# Substitutions in an antibody Fv against a Cyclobacterium YCII-related domain-containing protein

Target sequence: MKKYLAIYFGGATDSEKSTPMDENLQKEFMDAWAKWAVNHKDSVVDFGCPLGRAKSVNQYGVGDKENKMIAYSIVHAESHEQAASIFIEHPHLNLHSHNSIEIIKMRHLPEMD

Starting Fv, numbered sequentially along each chain: VH: DVQLQESGPSLVKPSQTLSLTCSVTGDSPIFGRWSWIRKFPGNRLEYMGFVALRIPPQYNPSLKSRISITRDTSKNQYYLDLNSVTTEDTATYYCANLSEGYWGQGTLVTVSA VL: DIVLTQSPATLSVTPGNSVSLSCRASQSIGIFLHWYQQKSHESPRLLIKYASQLLSGIPSRFSGSGSGTDFTLSINSVETEDFGMYFCQQYGGSNYTFGGGTKLEIK

A model of the two together, with the target as the first chain:
Amino acid sequence: MKKYLAIYFGGATDSEKSTPMDENLQKEFMDAWAKWAVNHKDSVVDFGCPLGRAKSVNQYGVGDKENKMIAYSIVHAESHEQAASIFIEHPHLNLHSHNSIEIIKMRHLPEMD
Amino acid sequence: DVQLQESGPSLVKPSQTLSLTCSVTGDSPIFGRWSWIRKFPGNRLEYMGFVALRIPPQYNPSLKSRISITRDTSKNQYYLDLNSVTTEDTATYYCANLSEGYWGQGTLVTVSA
Amino acid sequence: DIVLTQSPATLSVTPGNSVSLSCRASQSIGIFLHWYQQKSHESPRLLIKYASQLLSGIPSRFSGSGSGTDFTLSINSVETEDFGMYFCQQYGGSNYTFGGGTKLEIK
């Protein structure tokens, strides 16, 4: 089996955001995410976590960076399509119309002893 | 357990609006996708569309001009409205959550003068 | 739309024998095909997801195979409870489509 990195993207602009989730709705969303994880427990390598704001490092130094990556997970699957199938109808995709999940094959590194 | 039950008229006249209700009981996923599917005489199945909590509904393009799928979260109910019906809309109508495998019993709607 | 063609339309079998049901897609759909069973006066029942993943609670005599355009549902040693309609469904994009069905009946 190969490992795949799933990156969760928030797609809404500020003008496209409809209504902030209240406390009860946030709990229901987290419960839906947890149910998804339990349903796929044999495939999930790392449930992942939410991601905060980023620092950017380049040849000119260190700065703050805003990006749309809001969480990650790592899964095992026999193929890229099977890895993607794990995330079809994930609760994240029903939270906002421009939310997306990108599933990226984690390539094997050369042997490093 | 989650149970789905369709309700509404069994007979609708041509040119009128077909309106159906799906009532959901049990611990249903609030962030799921709730779909309508119909089965024509002769066993042909047609996916009609879905509604979810925080994203716009999505519809089969062939129905887009006359279909509306809506929800009332407080009642845990999902609604199908199909405008300007003809006898070709005679079918058994199902509500479903396809990812969880939940289906209603289906309700036969006949469109006849 | 992606057209799913199921064959044969009707399959007569004696219980205990094995059968294979075919579903062919008009274009490649990868593994994104589901199989349903529908018995008389019942709603559809999901058997297999993503071409080959057998759902929990479905008997192990059911199996699915294929990818791309050609898919097969196999039932090893058919039992009397297996008779009914079988549908394939492509599960991609916003416009899902179903095959026309195969009726599995007692010979």

All structures and effects of substitutions described here are computed predictions, not measurements.

Mutant 1. Heavy-chain P29N+S99A. P29 in CDR-H1 has no stable contact, while S99 in CDR-H3 hydrogen-bonds to target E89. The pair is predicted to boost binding and becomes the running best. N29 grazes target A32 and K35, and A99 rests against E89 without the hydrogen bond. That bond appears dispensable, though neither substitution can be credited alone.

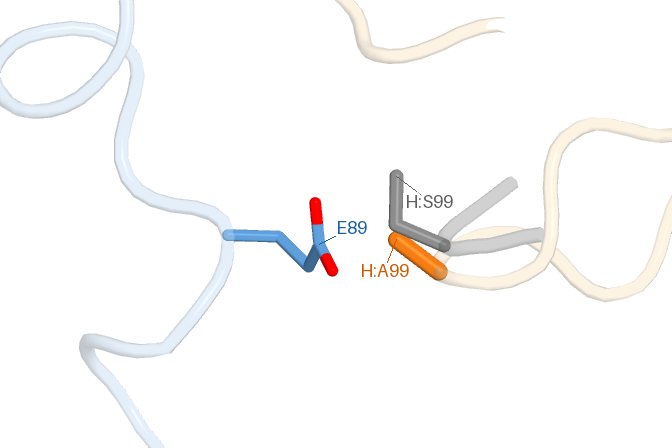
Heavy-chain S99A beside target E89, with the old side chain gray, the new one orange and target residues blue. Only one of the repeated predictions is pictured each time, with dashes for its possible hydrogen bonds; the text goes by what most predictions agree on, which may be fewer bonds.

Mutant 2. Heavy-chain G32Y+A52Q. G32 lightly touches target N94, and A52 in CDR-H2 has no lasting contact. The predicted effect is negative, so both are dropped. Y32 only brushes target K35, Q52 only brushes N94, and heavy-chain R33 stops packing against N94. The larger side chains may disturb that neighbor while adding little themselves.

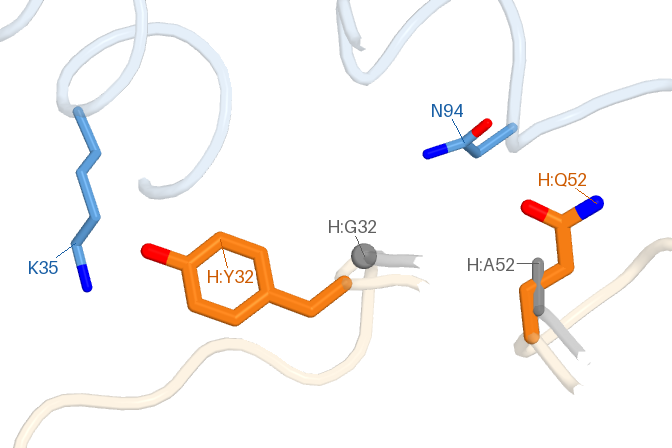
Heavy-chain G32Y+A52Q with target K35 and N94.

Mutant 3. Heavy-chain G32P+I55V. G32 skims target N94, while I55 lies against target N94, H96 and S97. This mutant ranks lower and is discarded. P32 makes no consistent contact, and the shorter V55 loses S97. Lost reach or a proline-constrained loop could outweigh the contacts gained by heavy-chain R33 and R54.

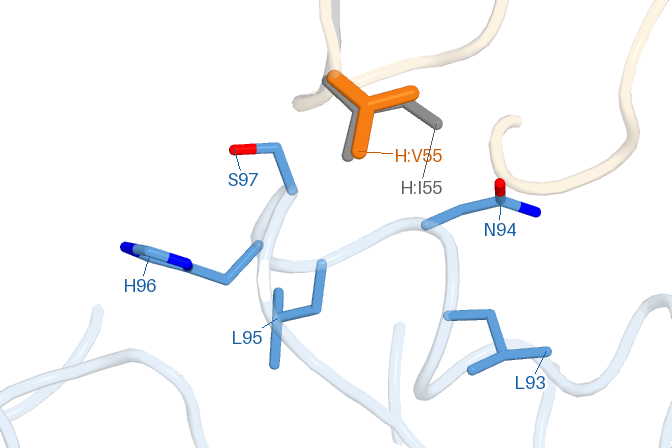
Heavy-chain I55V beside target residues L93 through S97.

Mutant 4. Heavy-chain L53G + light-chain G30S. L53 makes glancing contact with target L25, as G30 does with target E81. The mutant is predicted to bind more tightly and becomes the running best. G53 and S30 only graze target N94 and E81, respectively. However, heavy-chain N29 now hydrogen-bonds to the target E28 backbone and meets target A32, and heavy-chain I30 reaches L25. Removing the leucine may let CDR-H1 settle closer.

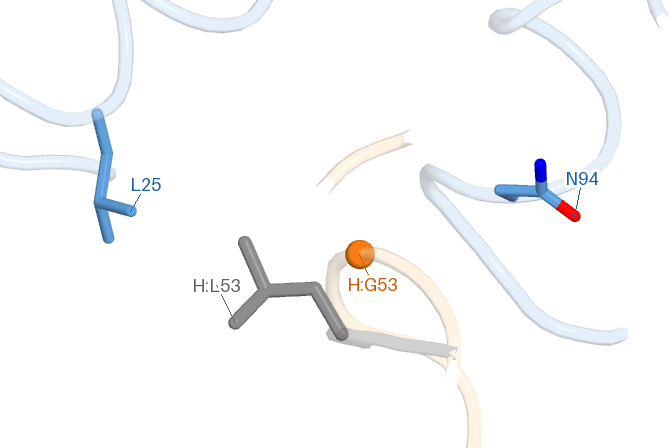
Heavy-chain L53G with target L25 and N94.

Mutant 5. Light-chain F32Y+G93T. F32 in CDR-L1 sits against target I88, and G93 in CDR-L3 has no persistent contact. The predicted effect is positive, and both are kept. Y32 retains I88, adds target E81 and S85, and hydrogen-bonds to the E81 backbone, while T93 stays clear of the target. Heavy-chain E100 also gains a salt bridge to target K35. The added hydroxyl, anchoring a ring already in place, is the likelier contributor.

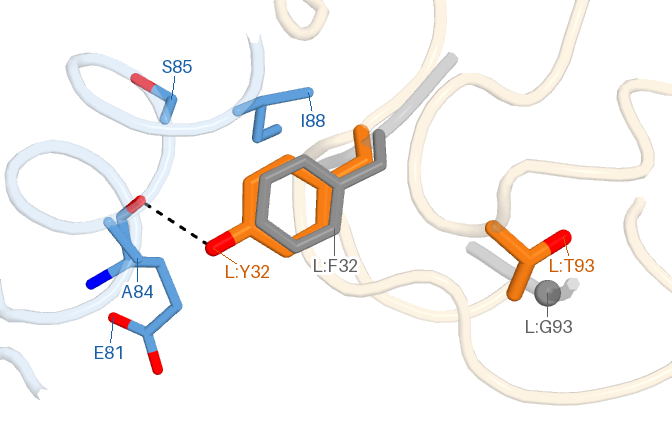
Light-chain F32Y+G93T with target E81, A84, S85 and I88.

Mutant 6. Heavy-chain G32L+E100Y + light-chain Y96R. G32 brushes target N94, E100 forms the salt bridge with target K35, and Y96 has no regular contact. Together they are predicted to boost binding, giving a new running best. Y100 lies against K35 and target N39 and hydrogen-bonds to the target W36 backbone. L32 and heavy-chain Y102 also meet K35, Y102 with a hydrogen bond, and R96 forms a salt bridge with target E89. Surrounding the lysine's long aliphatic stem may be worth more than pairing its charge, although R96 could share the credit.

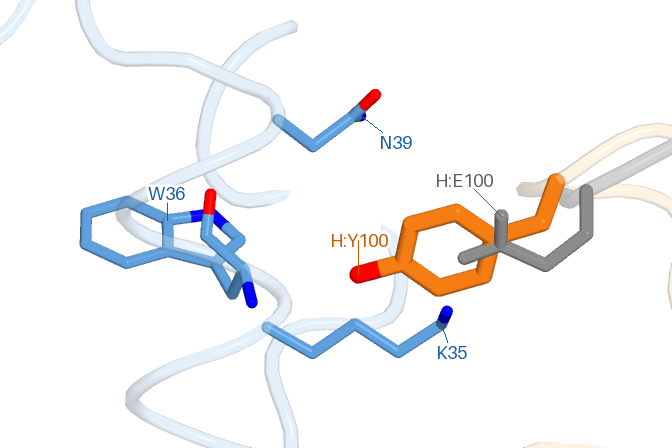
Heavy-chain E100Y with target K35, W36 and N39.

Mutant 7. Heavy-chain F31Q+G53K+Y102D. F31 nestles among target L25, E28, F29 and L95, its backbone hydrogen-bonded to target N94. G53 grazes N94, and Y102 leans on and hydrogen-bonds to target K35. The mutant is predicted to bind far more weakly and is rejected. K53 reaches L25, but Q31 and D102 lose their hold, and heavy-chain N29 and I30 lose their hydrogen bonds to E28. Removing both aromatic rings probably loosens the interface, especially at the largely hydrophobic patch around F31.

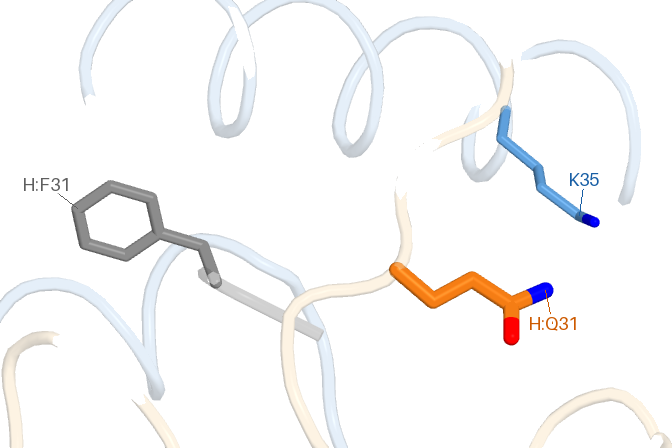
Heavy-chain F31Q with target K35, the old binder overlaid on the new pose.

Mutant 8. Heavy-chain N29I + light-chain R96Y. N29 touches target E28 and A32 and hydrogen-bonds to the E28 backbone, while R96 pairs with target E89. The change is predicted to diminish binding and is not kept. I29 loses contact, and Y96 offers E89 a neutral hydrogen bond in place of the salt bridge. Either loss could matter, since isoleucine has no side-chain donor and tyrosine no positive charge.

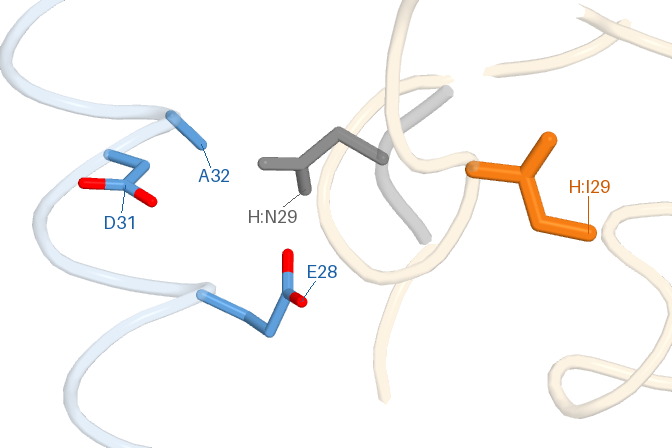
Heavy-chain N29I with target E28, D31 and A32.

Mutant 9. Heavy-chain P56G + light-chain Y50N. P56 skims target S97, while Y50 in CDR-L2 covers target S85 and I88 and hydrogen-bonds to the S85 backbone. The predicted effect is about neutral, and the running best stands. G56 has no contact, N50 hydrogen-bonds to S85, and light-chain Y32 and Y91 lose contact with I88 and target E89, respectively. The contacts do not explain why these losses cost so little.

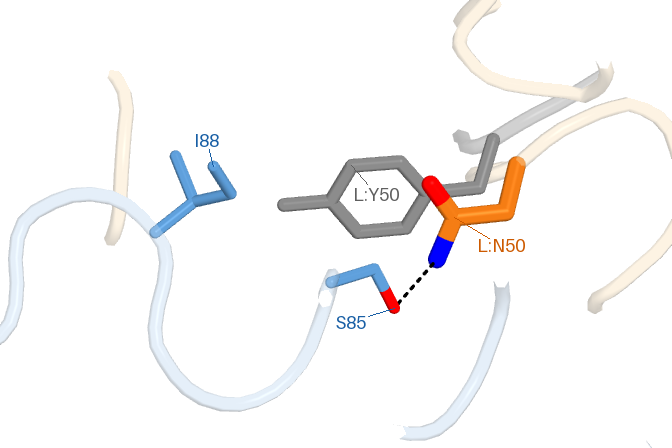
Light-chain Y50N with target S85 and I88.

Mutant 10. Heavy-chain R33Q+I55E+Y100K. R33 touches target E89 and hydrogen-bonds to target N94, I55 lines target N94, H96 and S97, and Y100 engages target K35, W36 and N39. This mutant ranks far lower and is dropped. Q33 keeps the N94 hydrogen bond and E55 gains hydrogen bonds to S97, but K100 merely grazes N39. Heavy-chain L32 and Y102 also lose interactions with K35. Disruption around that lysine is a plausible cause, along with less favorable charge near E89.

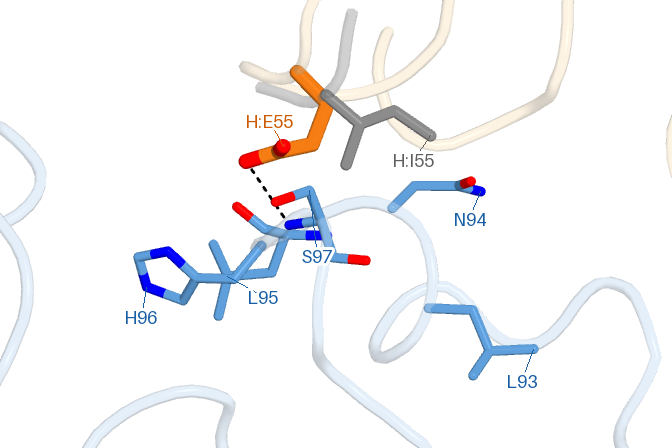
Heavy-chain I55E beside target residues L93 through S97.

Mutant 11. Heavy-chain G53L+Y100E. G53 lightly contacts target N94, while Y100 rests against target K35 and N39 and bonds to the W36 backbone. These two reversions are predicted to diminish binding greatly, and neither is kept. E100 only brushes N39 and does not recover its K35 salt bridge. L53 skims target L25, and heavy-chain N29 and I30 lose their hydrogen bonds to target E28. The design seems to depend on the ring at 100, the space at 53, or both.

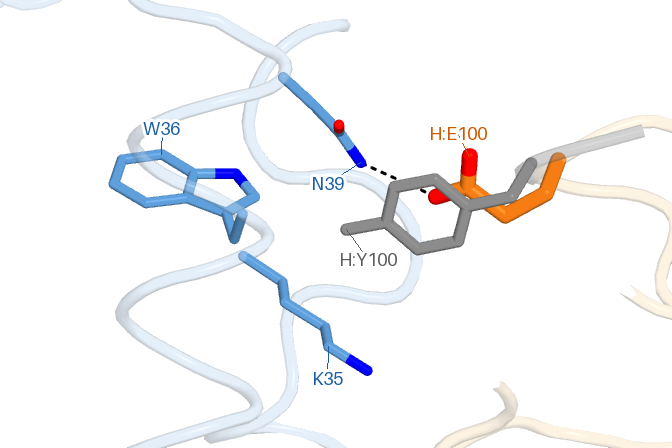
Heavy-chain Y100E with target K35, W36 and N39.

Mutant 12. Heavy-chain R54M + light-chain S30R. R54 touches target M21 and L95 and hydrogen-bonds to the backbones of target T19 and N94, while S30 grazes target E81. Predicted binding is about unchanged, so the running best stays. M54 contacts target L25 and L95 and keeps the backbone-to-backbone bond with N94, and R30 forms a salt bridge with E81. Both positions may be tolerant, or a gain may offset a loss.

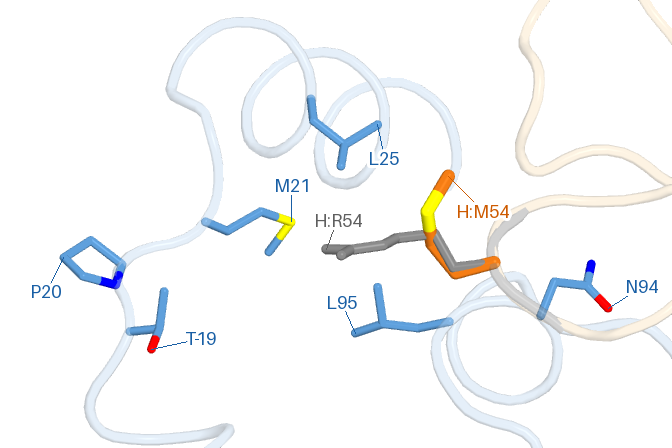
Heavy-chain R54M with target T19, M21, L25, N94 and L95.

Mutant 13. Heavy-chain F31Y + light-chain Y91F. F31 sits among target L25, E28, F29 and L95, while Y91 touches target I88 and hydrogen-bonds to target E89. The predicted effect is negative, and both are discarded. Y31 loses L25, F91 keeps only I88, and light-chain R96 stops packing against E89. A hydroxyl may be unwelcome in the hydrophobic patch yet useful beside the carboxylate, though the two effects are not separated.

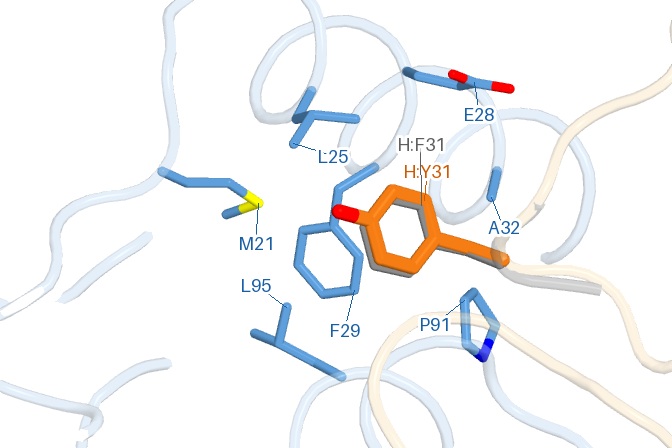
Heavy-chain F31Y among target L25, E28, F29 and L95.

Mutant 14. Heavy-chain L32D+P56N. L32 leans against target K35, and P56 brushes target S97. The mutant is predicted to bind more weakly and is set aside. D32 forms a salt bridge with K35, N56 makes no stable contact, and heavy-chain R33 loses its packing against target E89 and N94. An exposed charge pair may not repay the loss of leucine's nonpolar contact and the disturbance next door.

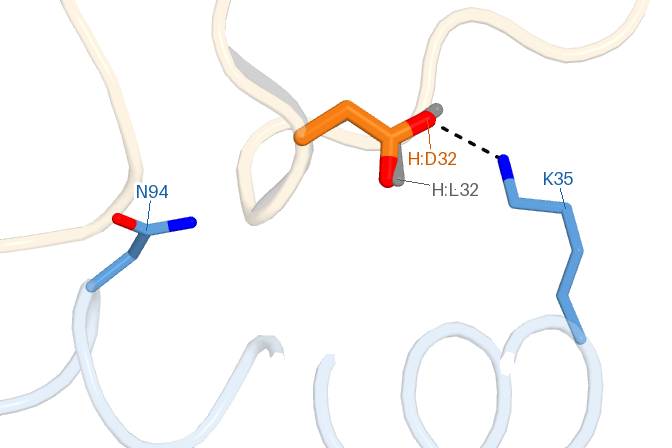
Heavy-chain L32D with target K35 and N94.

Mutant 15. Heavy-chain S28F+Y100R. S28 skims target E28, and Y100 engages target K35, W36 and N39. The pair ranks lower, leaving the running best in place. F28 still only skims E28, R100 grazes K35 and N39, and heavy-chain L32 and Y102 lose interactions with K35. Heavy-chain D27 also comes close to the like-charged target D31. As with lysine and glutamate, a flexible charged side chain at 100 seems a poor replacement for the ring.

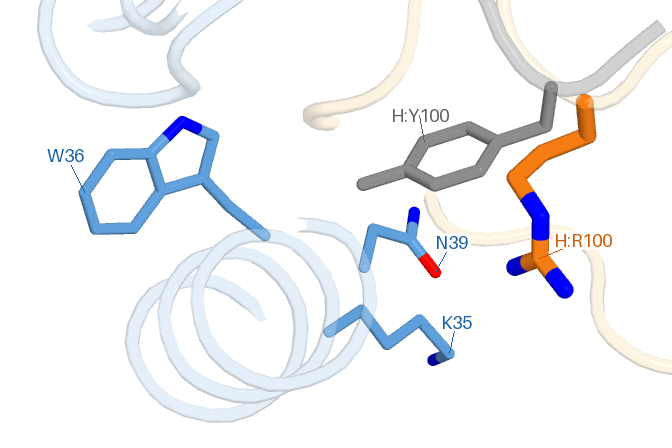
Heavy-chain Y100R with target K35, W36 and N39.

Mutant 16. Heavy-chain G53Y+P56S. G53 and P56 make only glancing contact with target N94 and S97, respectively. The substitutions are predicted to diminish binding and are dropped. Y53 reaches target L95 and S56 has no contact, while heavy-chain R54 loses target M21 and its backbone bond to N94. Bulk at 53 may displace neighbors that contribute more than it does.

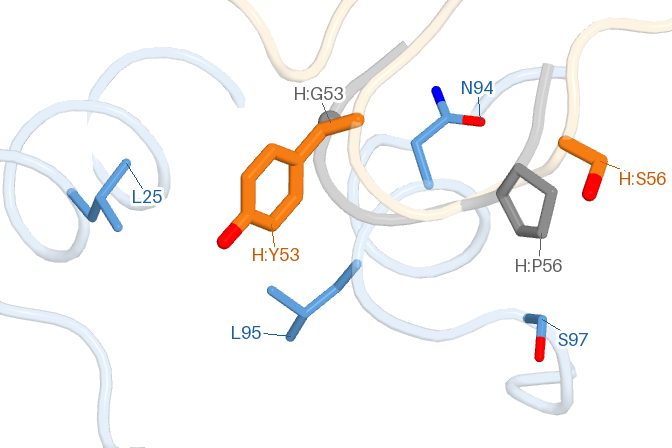
Heavy-chain G53Y+P56S with target L25, N94, L95 and S97.

Mutant 17. Heavy-chain G53L + light-chain Y91R. G53 grazes target N94, while Y91 lies against target I88 and E89 and hydrogen-bonds to the latter. The mutant ranks lower and is not kept. R91 forms a salt bridge with E89 but loses I88. L53 brushes target L25, and CDR-H1 loses contacts with target E28 and K35. Leucine again accompanies a loosened CDR-H1, though the missing ring at 91 may also count.

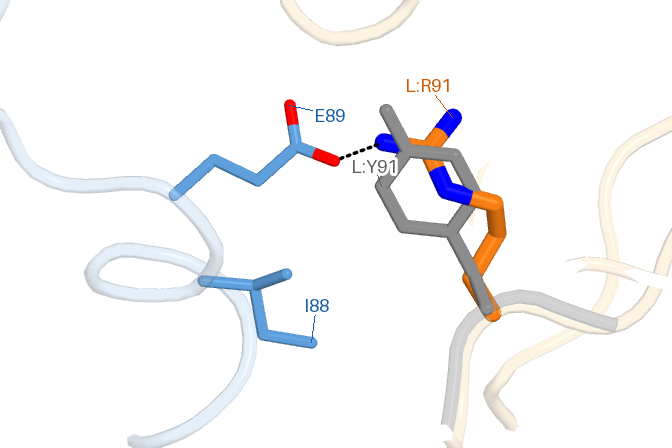
Light-chain Y91R with target I88 and E89.

The overall best is mutant 6, which ranks far higher than the start and has a confidently predicted interface. It carries heavy-chain P29N+G32L+L53G+S99A+E100Y and light-chain G30S+F32Y+G93T+Y96R.

Final sequence: VH: DVQLQESGPSLVKPSQTLSLTCSVTGDSNIFLRWSWIRKFPGNRLEYMGFVAGRIPPQYNPSLKSRISITRDTSKNQYYLDLNSVTTEDTATYYCANLAYGYWGQGTLVTVSA VL: DIVLTQSPATLSVTPGNSVSLSCRASQSISIYLHWYQQKSHESPRLLIKYASQLLSGIPSRFSGSGSGTDFTLSINSVETEDFGMYFCQQYGTSNRTFGGGTKLEIK

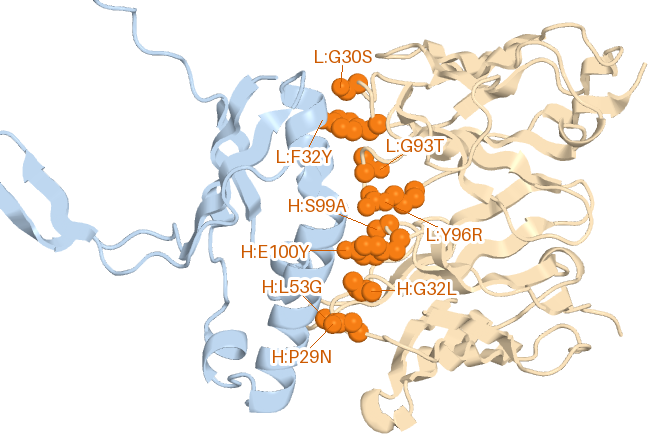
The final complex, with the target pale blue, the binder pale orange and side chains that differ from the start as orange spheres.

Because every mutant combines substitutions, the preferences at single positions are inferences. On the heavy chain, the predictions favor phenylalanine at 31 against target L25, F29 and L95, with a hydrogen-bond donor such as N29 beside the target E28 backbone. Around target K35 they favor uncharged packing from heavy-chain L32, Y100 and Y102. Heavy-chain R33 and I55 hold the region of target N94, and glycine at 53 appears to leave the neighboring residues room.

On the light chain, the predictions favor tyrosines at 32 and 91, which combine packing against target I88 with hydrogen bonds to target E81 and E89, and arginine at 96 to pair with E89. Heavy-chain 54 and light-chain 30 and 50 appear more flexible in what they accept. The predictions disfavor larger side chains at heavy-chain 53, charged residues at heavy-chain 100, added polarity at heavy-chain 31, and giving up an established packing contact just to gain a salt bridge.